# Antibody Interface Design Against Nucleoredoxin-like Protein 2

The target is an arthropod nucleoredoxin-like protein 2: MDSLAGNTLQKKNGDLIGAGQALKAVDVVGLYFSAEWCPPCRKFTVSLAEAYKDLKGKGKPFEVVFVSLDVSKEEMKTTMDEVHGDWLAVPFGDPLVPDLEQKYAVEVVPTLVIVKKSGEIITMEGRRDVSKKGAAAFDSWQQGKAATSESDDQ

The starting antibody Fv, with heavy (HC) and light (LC) chains each numbered sequentially: VH: QVQLVQSGAEVKKPGASVKVSCKASGYGFRSPTTSWVRQAPGQGIEWMGWIRGNGSVANYAQKVQGRVTMTTDRSTSTAYMDLRSLRSDDTAVYYCARIQYVPSKDDDEAVRFYVWGQGTTVTVSS VL: DVVMTQSPLSLPVTLGQPASISCRSSQSLVNEFGINFLNWFQQRPGQSPRRLIYKASNRDSGVPDRFSGSGSGTDFTLKISRVEAEDVGFYYCMQTLEYPYTFGGGTKVEIK

Here is the predicted structure of the unmutated complex.
Amino acid sequence: MDSLAGNTLQKKNGDLIGAGQALKAVDVVGLYFSAEWCPPCRKFTVSLAEAYKDLKGKGKPFEVVFVSLDVSKEEMKTTMDEVHGDWLAVPFGDPLVPDLEQKYAVEVVPTLVIVKKSGEIITMEGRRDVSKKGAAAFDSWQQGKAATSESDDQ
Amino acid sequence: QVQLVQSGAEVKKPGASVKVSCKASGYGFRSPTTSWVRQAPGQGIEWMGWIRGNGSVANYAQKVQGRVTMTTDRSTSTAYMDLRSLRSDDTAVYYCARIQYVPSKDDDEAVRFYVWGQGTTVTVSS
Amino acid sequence: DVVMTQSPLSLPVTLGQPASISCRSSQSLVNEFGINFLNWFQQRPGQSPRRLIYKASNRDSGVPDRFSGSGSGTDFTLKISRVEAEDVGFYYCMQTLEYPYTFGGGTKVEIK
């Protein structure tokens, strides 16, 4: 993802990797704003991890970058270990966290912002798309559009 | 649930310093940022800067750059704004504000709120 | 710095009637994604400010639906469809597109 170029991301095991290298082969990135202290985040993370595992198993060019709003490195690690998929994260304490929060105007958590490789927003409603369609949402995202609409919420 | 309680009013002379405290209660100091603004008498609100809750990043408005230091103390859930070399035009009410995500009533999300302290009047006069 | 200009500075209104407050910025507040970084705040007498509107048109949680925001780019409007007694106070627009974040000069809404 070009807007993250020059930044460092973290694998689930803690190993660091350059964002350019980590994201070079993906078409769609999910920026996942979440935290351990957020009970509804934990529930949604399970659903996202299931969709992610399915998409990666099918070789889809999709990646998730966890943007943690946790108050400590330990809380962040706990939730990643317990419920997160094998995706990437912004390292704890990195100023990229508040920068992304502001750039994408995040107002609630959990929020999943679906973006193109360029960082352009496909949809701010990735949470709704995953909750309604699971892994099937990716087909719409790859076409540059949301998988659901507000009229699909019931 | 989160309340921000600021230190009391201060009267200072030009050239002095003031340190305003802002203590969070309730959910503790979980916000990613604490912002500081001020409002001079008869004027609008002016942003001064912000700092992360863990104290790792600070960004100051250019007008006060070099005269202000913002800090946090996680053990007491308190943020501080230290303004030095005071001038008469620093006379204002100083507010801390915190962006906090708070669980919604339906418990299906946490929503971003702007929580403000009660304000601290700083008067700078000779 | 981005200059934010509000009008009117004083807005006397009759209870139950609509009110409209204008905010103009010296530069566009739209980012590369089409998001307007314009907020509206309410400051009731003796109280701290409260956010009403974000992203130009989205009501914050718990804000009554008589409040609405509109506009894009450099021109924005806050409307109160039917003014109630509790709506008395100062209203500010604020841009958060770029540092330093800046506020409009405020609009005092008062009953008659």

All structures and binding outcomes here are computational predictions, not experimental measurements.

## 1. HC R112->Y / LC Y54->L

HC R112 forms a salt bridge with target E101 and a backbone hydrogen bond with target E107, against which both it and LC Y54 rest. Our calculations indicate that these replacements strongly disfavor complex formation, so the starting design remains the current lead. No reliable pose emerges. Losing a positive charge beside two glutamates may contribute, although neither replacement is tested alone.

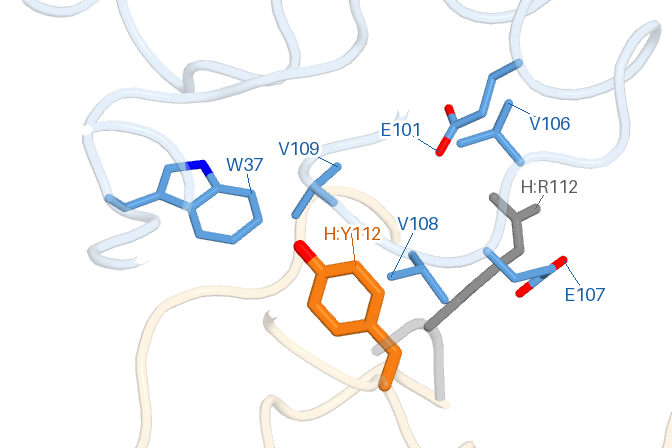
HC R112->Y near target E101 and E107, with the old side chain gray, the new one orange and target residues blue. Here and below, any dashes link polar atoms that lie close in one sampled model; the description keeps to bonds found in a majority of the models.

## 2. HC Y101->G / HC R112->F / LC K55->D

HC Y101 lies against target W37, L69, V108 and V109 and hydrogen-bonds to target E101, the partner of HC R112. LC K55 bonds to the backbone of target A105. The combination is predicted to render the binder far less potent and is discarded. The complex cannot be modelled confidently, plausibly because a nonpolar anchor and several polar contacts disappear together.

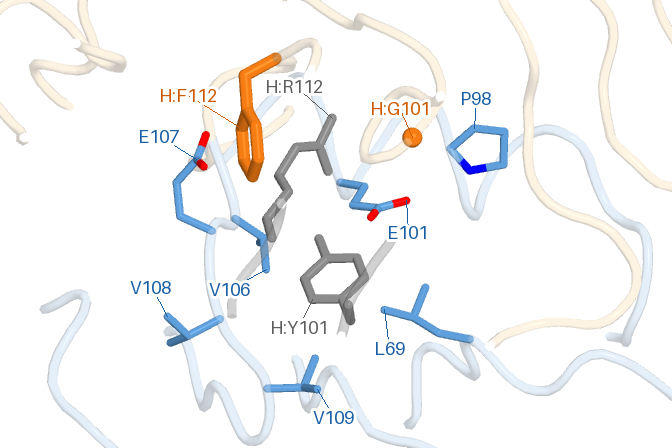
HC Y101->G / HC R112->F, overlaid on the earlier pose, near target L69, E101 and E107.

## 3. HC Y101->D

Here only the tyrosine facing target W37, L69, V108 and V109 changes. Compared with the current lead, aspartate is predicted to reduce affinity sharply, and tyrosine stays. The pose is again uncertain; a short, charged side chain probably suits this hydrophobic patch poorly and may repel target E101.

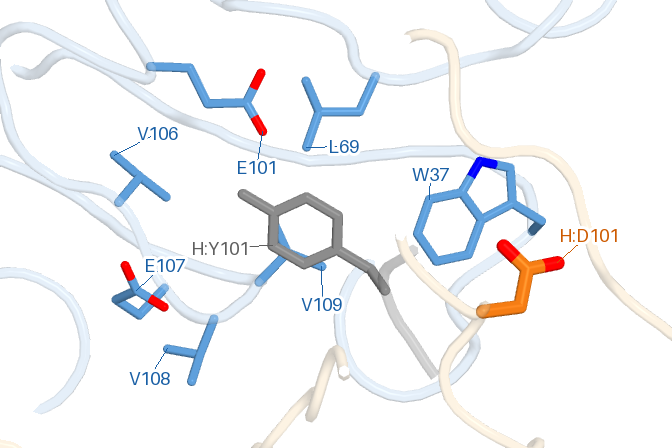
HC Y101->D, overlaid on the earlier pose, near target W37, L69 and E101.

## 4. LC F37->Q

LC F37 contacts target Q102, K103 and A105. Our calculations indicate that glutamine is roughly neutral toward complex formation, and it is not adopted. It hydrogen-bonds to the target Q102 backbone while LC I35 reaches target I121, perhaps offsetting the lost ring.

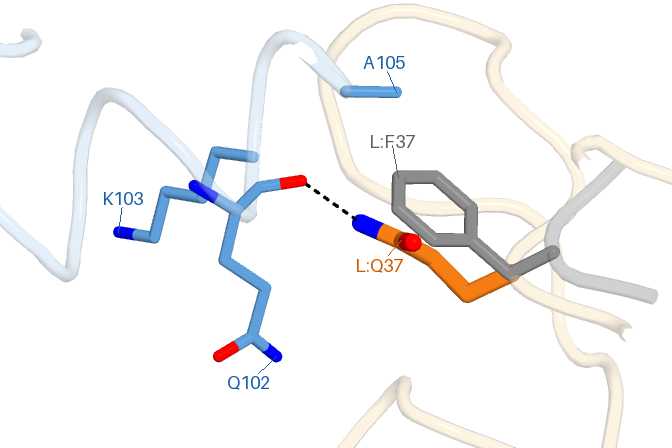
LC F37->Q beside target Q102, K103 and A105.

## 5. HC V57->L

HC V57, in CDR-H2, only grazes target P95. Leucine is predicted to render the binder more potent, and this design becomes the current lead. The longer side chain meets both target P95 and P98, probably burying more nonpolar surface. Salt bridges also shift: HC R52 and D108 pair with target E101 and R127, respectively, while LC E32 releases target K103.

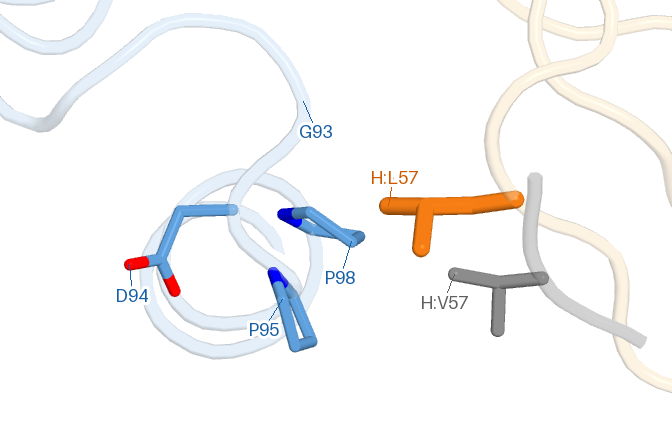
HC V57->L beside target P95 and P98.

## 6. HC R52->L / HC Y101->F / LC Y101->N

HC R52 and HC Y101 both make polar contacts with target E101; LC Y101 brushes target Q102. Relative to the current lead, the replacements are predicted to reduce affinity greatly and are dropped. HC L52 contacts target G93 and P98, and HC F101 covers the hydrophobic patch, but LC N101 finds no steady partner. Losing both bonds to target E101 may contribute.

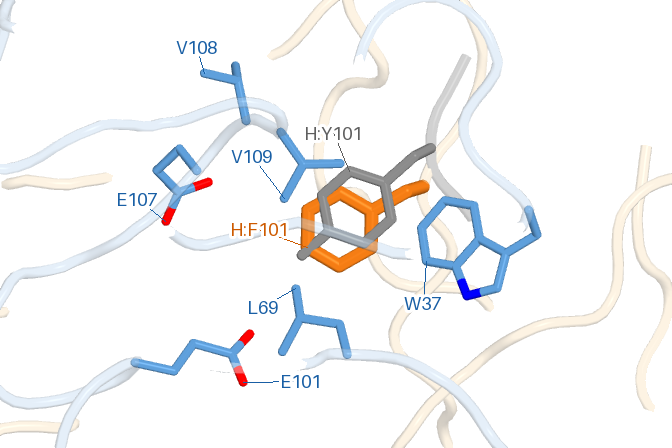
HC Y101->F among target W37, L69, E101 and V108.

## 7. LC E32->W / LC F33->A

In CDR-L1, LC E32 scarcely reaches target K103, whereas LC F33 spans target K103, Y104, G119 and I121. Our calculations indicate that the pair disfavors complex formation, so the lead stands. Alanine retains only target I121, and tryptophan takes over the rest. With coverage so similar, the contacts do not readily explain the decline.

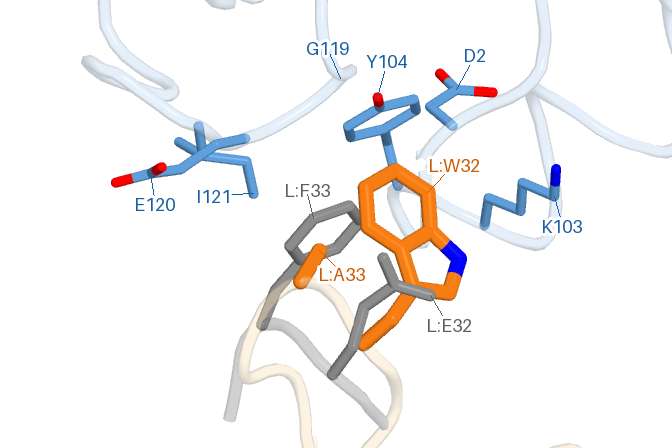
LC E32->W / LC F33->A near target K103, Y104 and I121.

## 8. LC F37->M

LC F37 now rests on target Q102 and A105. Methionine is expected to render the binder less potent and is not kept. It retains only target A105, although LC Y99 and Y101 gain hydrogen bonds to target Q102. Direct contact with that glutamine may matter, since LC F37 and Q37 both provide it.

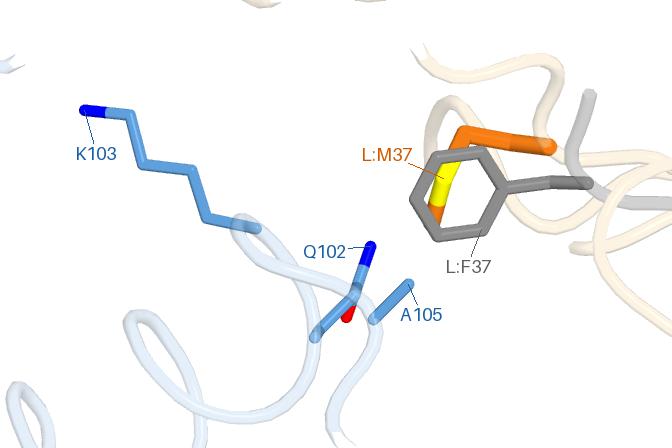
LC F37->M beside target Q102 and A105.

## 9. HC R30->N

In the current lead, HC R30 of CDR-H1 forms a salt bridge with target E75. Asparagine is predicted to leave affinity about the same, so the lead is unchanged. HC N30 skims target W37, while HC R74 takes over the salt bridge, possibly compensating.

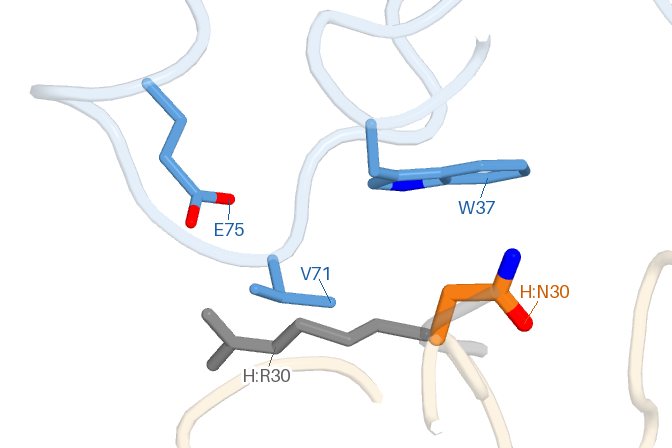
HC R30->N near target W37 and E75.

## 10. HC F29->K / HC R30->N / HC N54->A

HC F29 contacts target W37 and P39, HC R30 pairs with target E75, and HC N54 touches target F92. Our calculations indicate that the combination favors complex formation, and all three replacements carry forward. HC K29 has no steady contact, HC N30 settles against target W37, and HC A54 makes a backbone hydrogen bond with target V71. Because HC R30->N alone is neutral, the gain probably requires at least one of its companions.

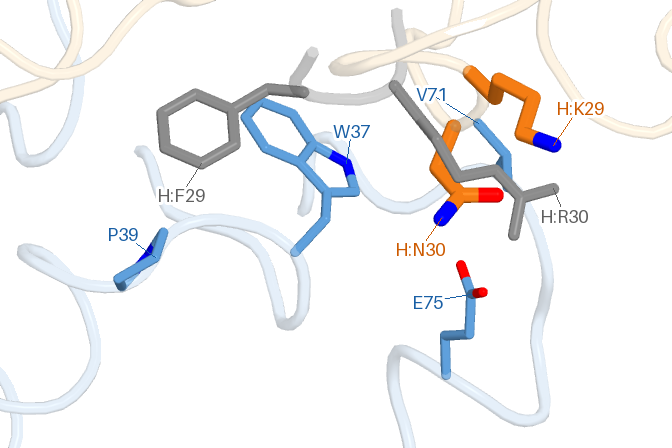
HC F29->K / HC R30->N near target W37, P39 and E75.

## 11. HC D108->G

HC D108, in CDR-H3, now only brushes target P40, P110 and R127. Glycine is predicted to render the binder neither more nor less potent and is not retained. The same faint contacts persist, suggesting that the side chain contributes little in this lead.

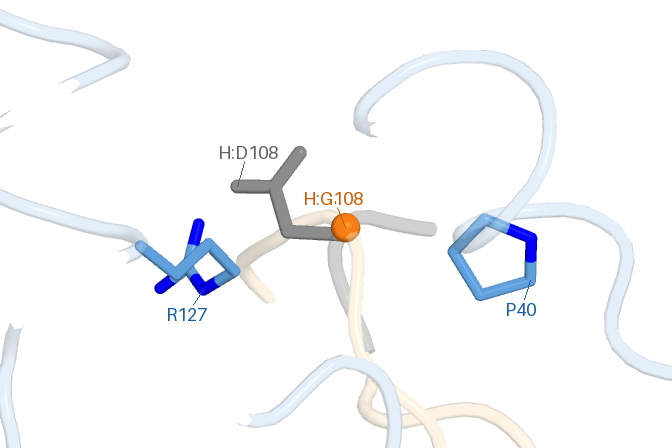
HC D108->G near target P40 and R127.

## 12. HC L57->R / HC D108->Y / LC L97->N

HC L57 covers target P95 and P98, HC D108 grazes target R127, and the LC L97 backbone bonds to target Q102. Compared with the current lead, this design is predicted to lose much affinity and is set aside. LC N97 keeps its bond and HC Y108 engages target R127, but HC R57 loses target P98. Placing a charge against the prolines is one possible cause.

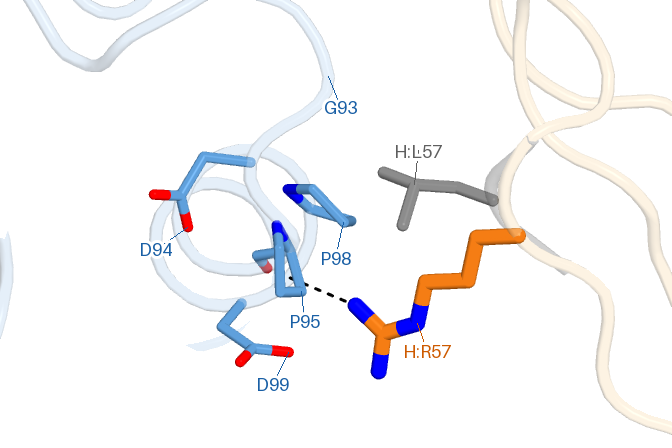
HC L57->R beside target P95 and P98.

## 13. LC E32->S / LC L97->Q

In this lead, LC E32 forms a salt bridge with target K103, and LC L97 bonds to target Q102 through its backbone. Our calculations indicate that the pair favors complex formation, making this design the current lead. LC Q97 preserves the bond, while LC S32 disengages. LC F33 exchanges target K103 and Y104 for T123 and M124, and LC I35 also meets target M124. This repacking of CDR-L1 may underlie the gain, though neither replacement is isolated.

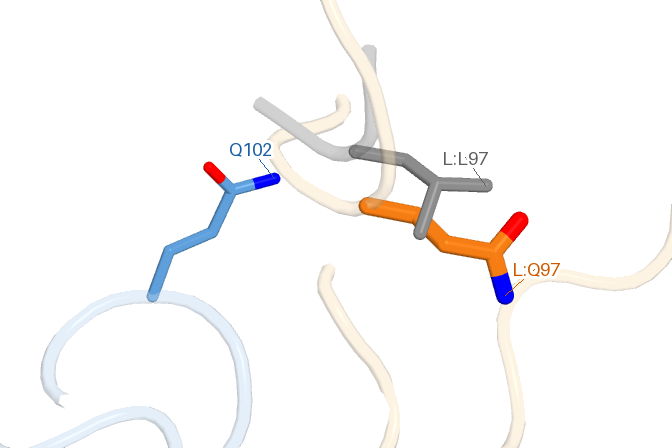
LC L97->Q beside target Q102.

## 14. HC V111->D / LC K55->V

HC V111 sits against target V108, and LC K55 bonds to the target A105 backbone. The replacements are predicted to render the binder far less potent and are rejected. HC D111 loses steady contact, LC V55 barely reaches target A105, and HC R112 loses its bonds to target E101 and E107. An acid facing nonpolar surface may unsettle CDR-H3, and valine cannot supply lysine's hydrogen bond.

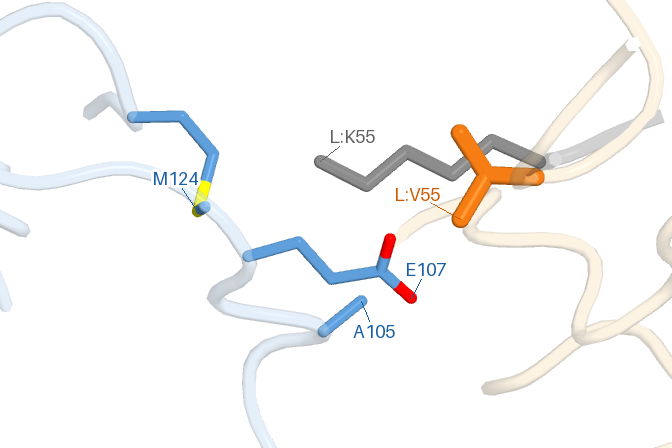
LC K55->V near target A105, E107 and M124.

## 15. HC Y101->F / HC D108->I / LC Y101->T

HC Y101 occupies the hydrophobic patch, HC D108 now pairs with target R127, and LC Y101 contacts target Q102. Compared with the current lead, the replacements are predicted to reduce affinity and are not kept. HC F101 preserves the packing, HC I108 bonds to target R127 only through its backbone, and LC T101 disengages. The lost salt bridge, light-chain contact or heavy-chain hydroxyl could each contribute.

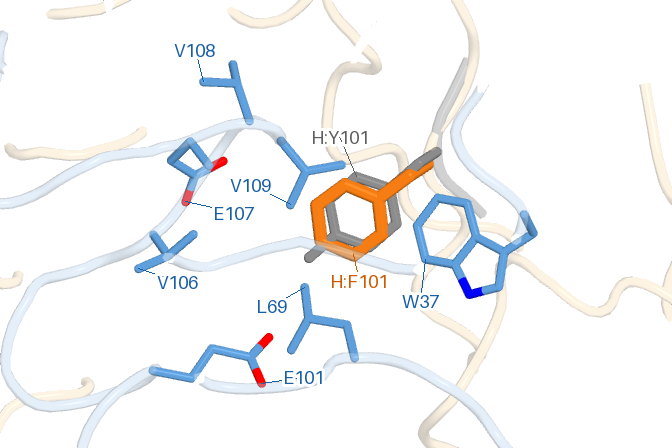
HC Y101->F among target W37, L69, V108 and V109.

## The resulting binder and the target's preferences

Design 13 is best overall, with far better predicted binding than the start. It carries HC F29->K / HC R30->N / HC N54->A / HC V57->L / LC E32->S / LC L97->Q.

Its sequence is: VH: QVQLVQSGAEVKKPGASVKVSCKASGYGKNSPTTSWVRQAPGQGIEWMGWIRGAGSLANYAQKVQGRVTMTTDRSTSTAYMDLRSLRSDDTAVYYCARIQYVPSKDDDEAVRFYVWGQGTTVTVSS VL: DVVMTQSPLSLPVTLGQPASISCRSSQSLVNSFGINFLNWFQQRPGQSPRRLIYKASNRDSGVPDRFSGSGSGTDFTLKISRVEAEDVGFYYCMQTQEYPYTFGGGTKVEIK

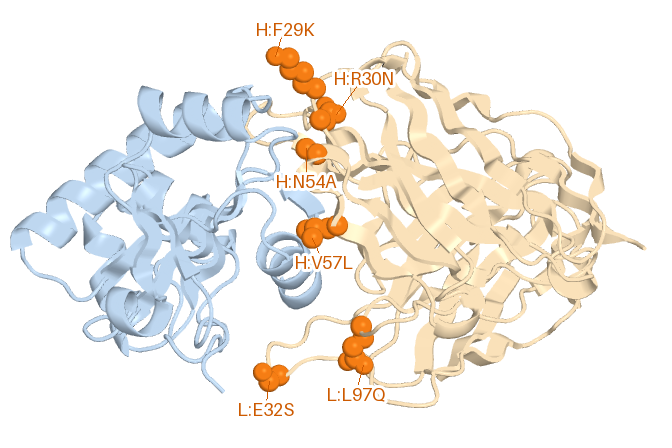
The final complex, with the target pale blue, the binder pale orange and replaced side chains as orange spheres.

The predictions favor an interface built around CDR-H3. HC Y101 lays an aromatic ring on target W37, L69, V108 and V109, nonpolar HC V111 meets target V108, and the backbones of HC A110 and R112 pair with target V109 and E107. Complementary charges surround this core: HC R52 and R112 face target E101, LC R51 faces target E107, and HC E109 faces target R127.

Further out, they favor leucine at HC 57 against the target prolines, an aromatic LC F33 near target I121 and M124, and a hydrogen-bond donor such as LC K55 beside target A105. Where tested, HC 30 tolerates asparagine, HC 108 glycine, and LC 37 glutamine but not methionine.

The clearest replacement to avoid is aspartate at HC 101. Designs that remove HC R52, HC R112, LC K55 or LC Y101, or put a charge at HC 57 or 111, are also predicted to bind less well, although that evidence comes only from combined replacements.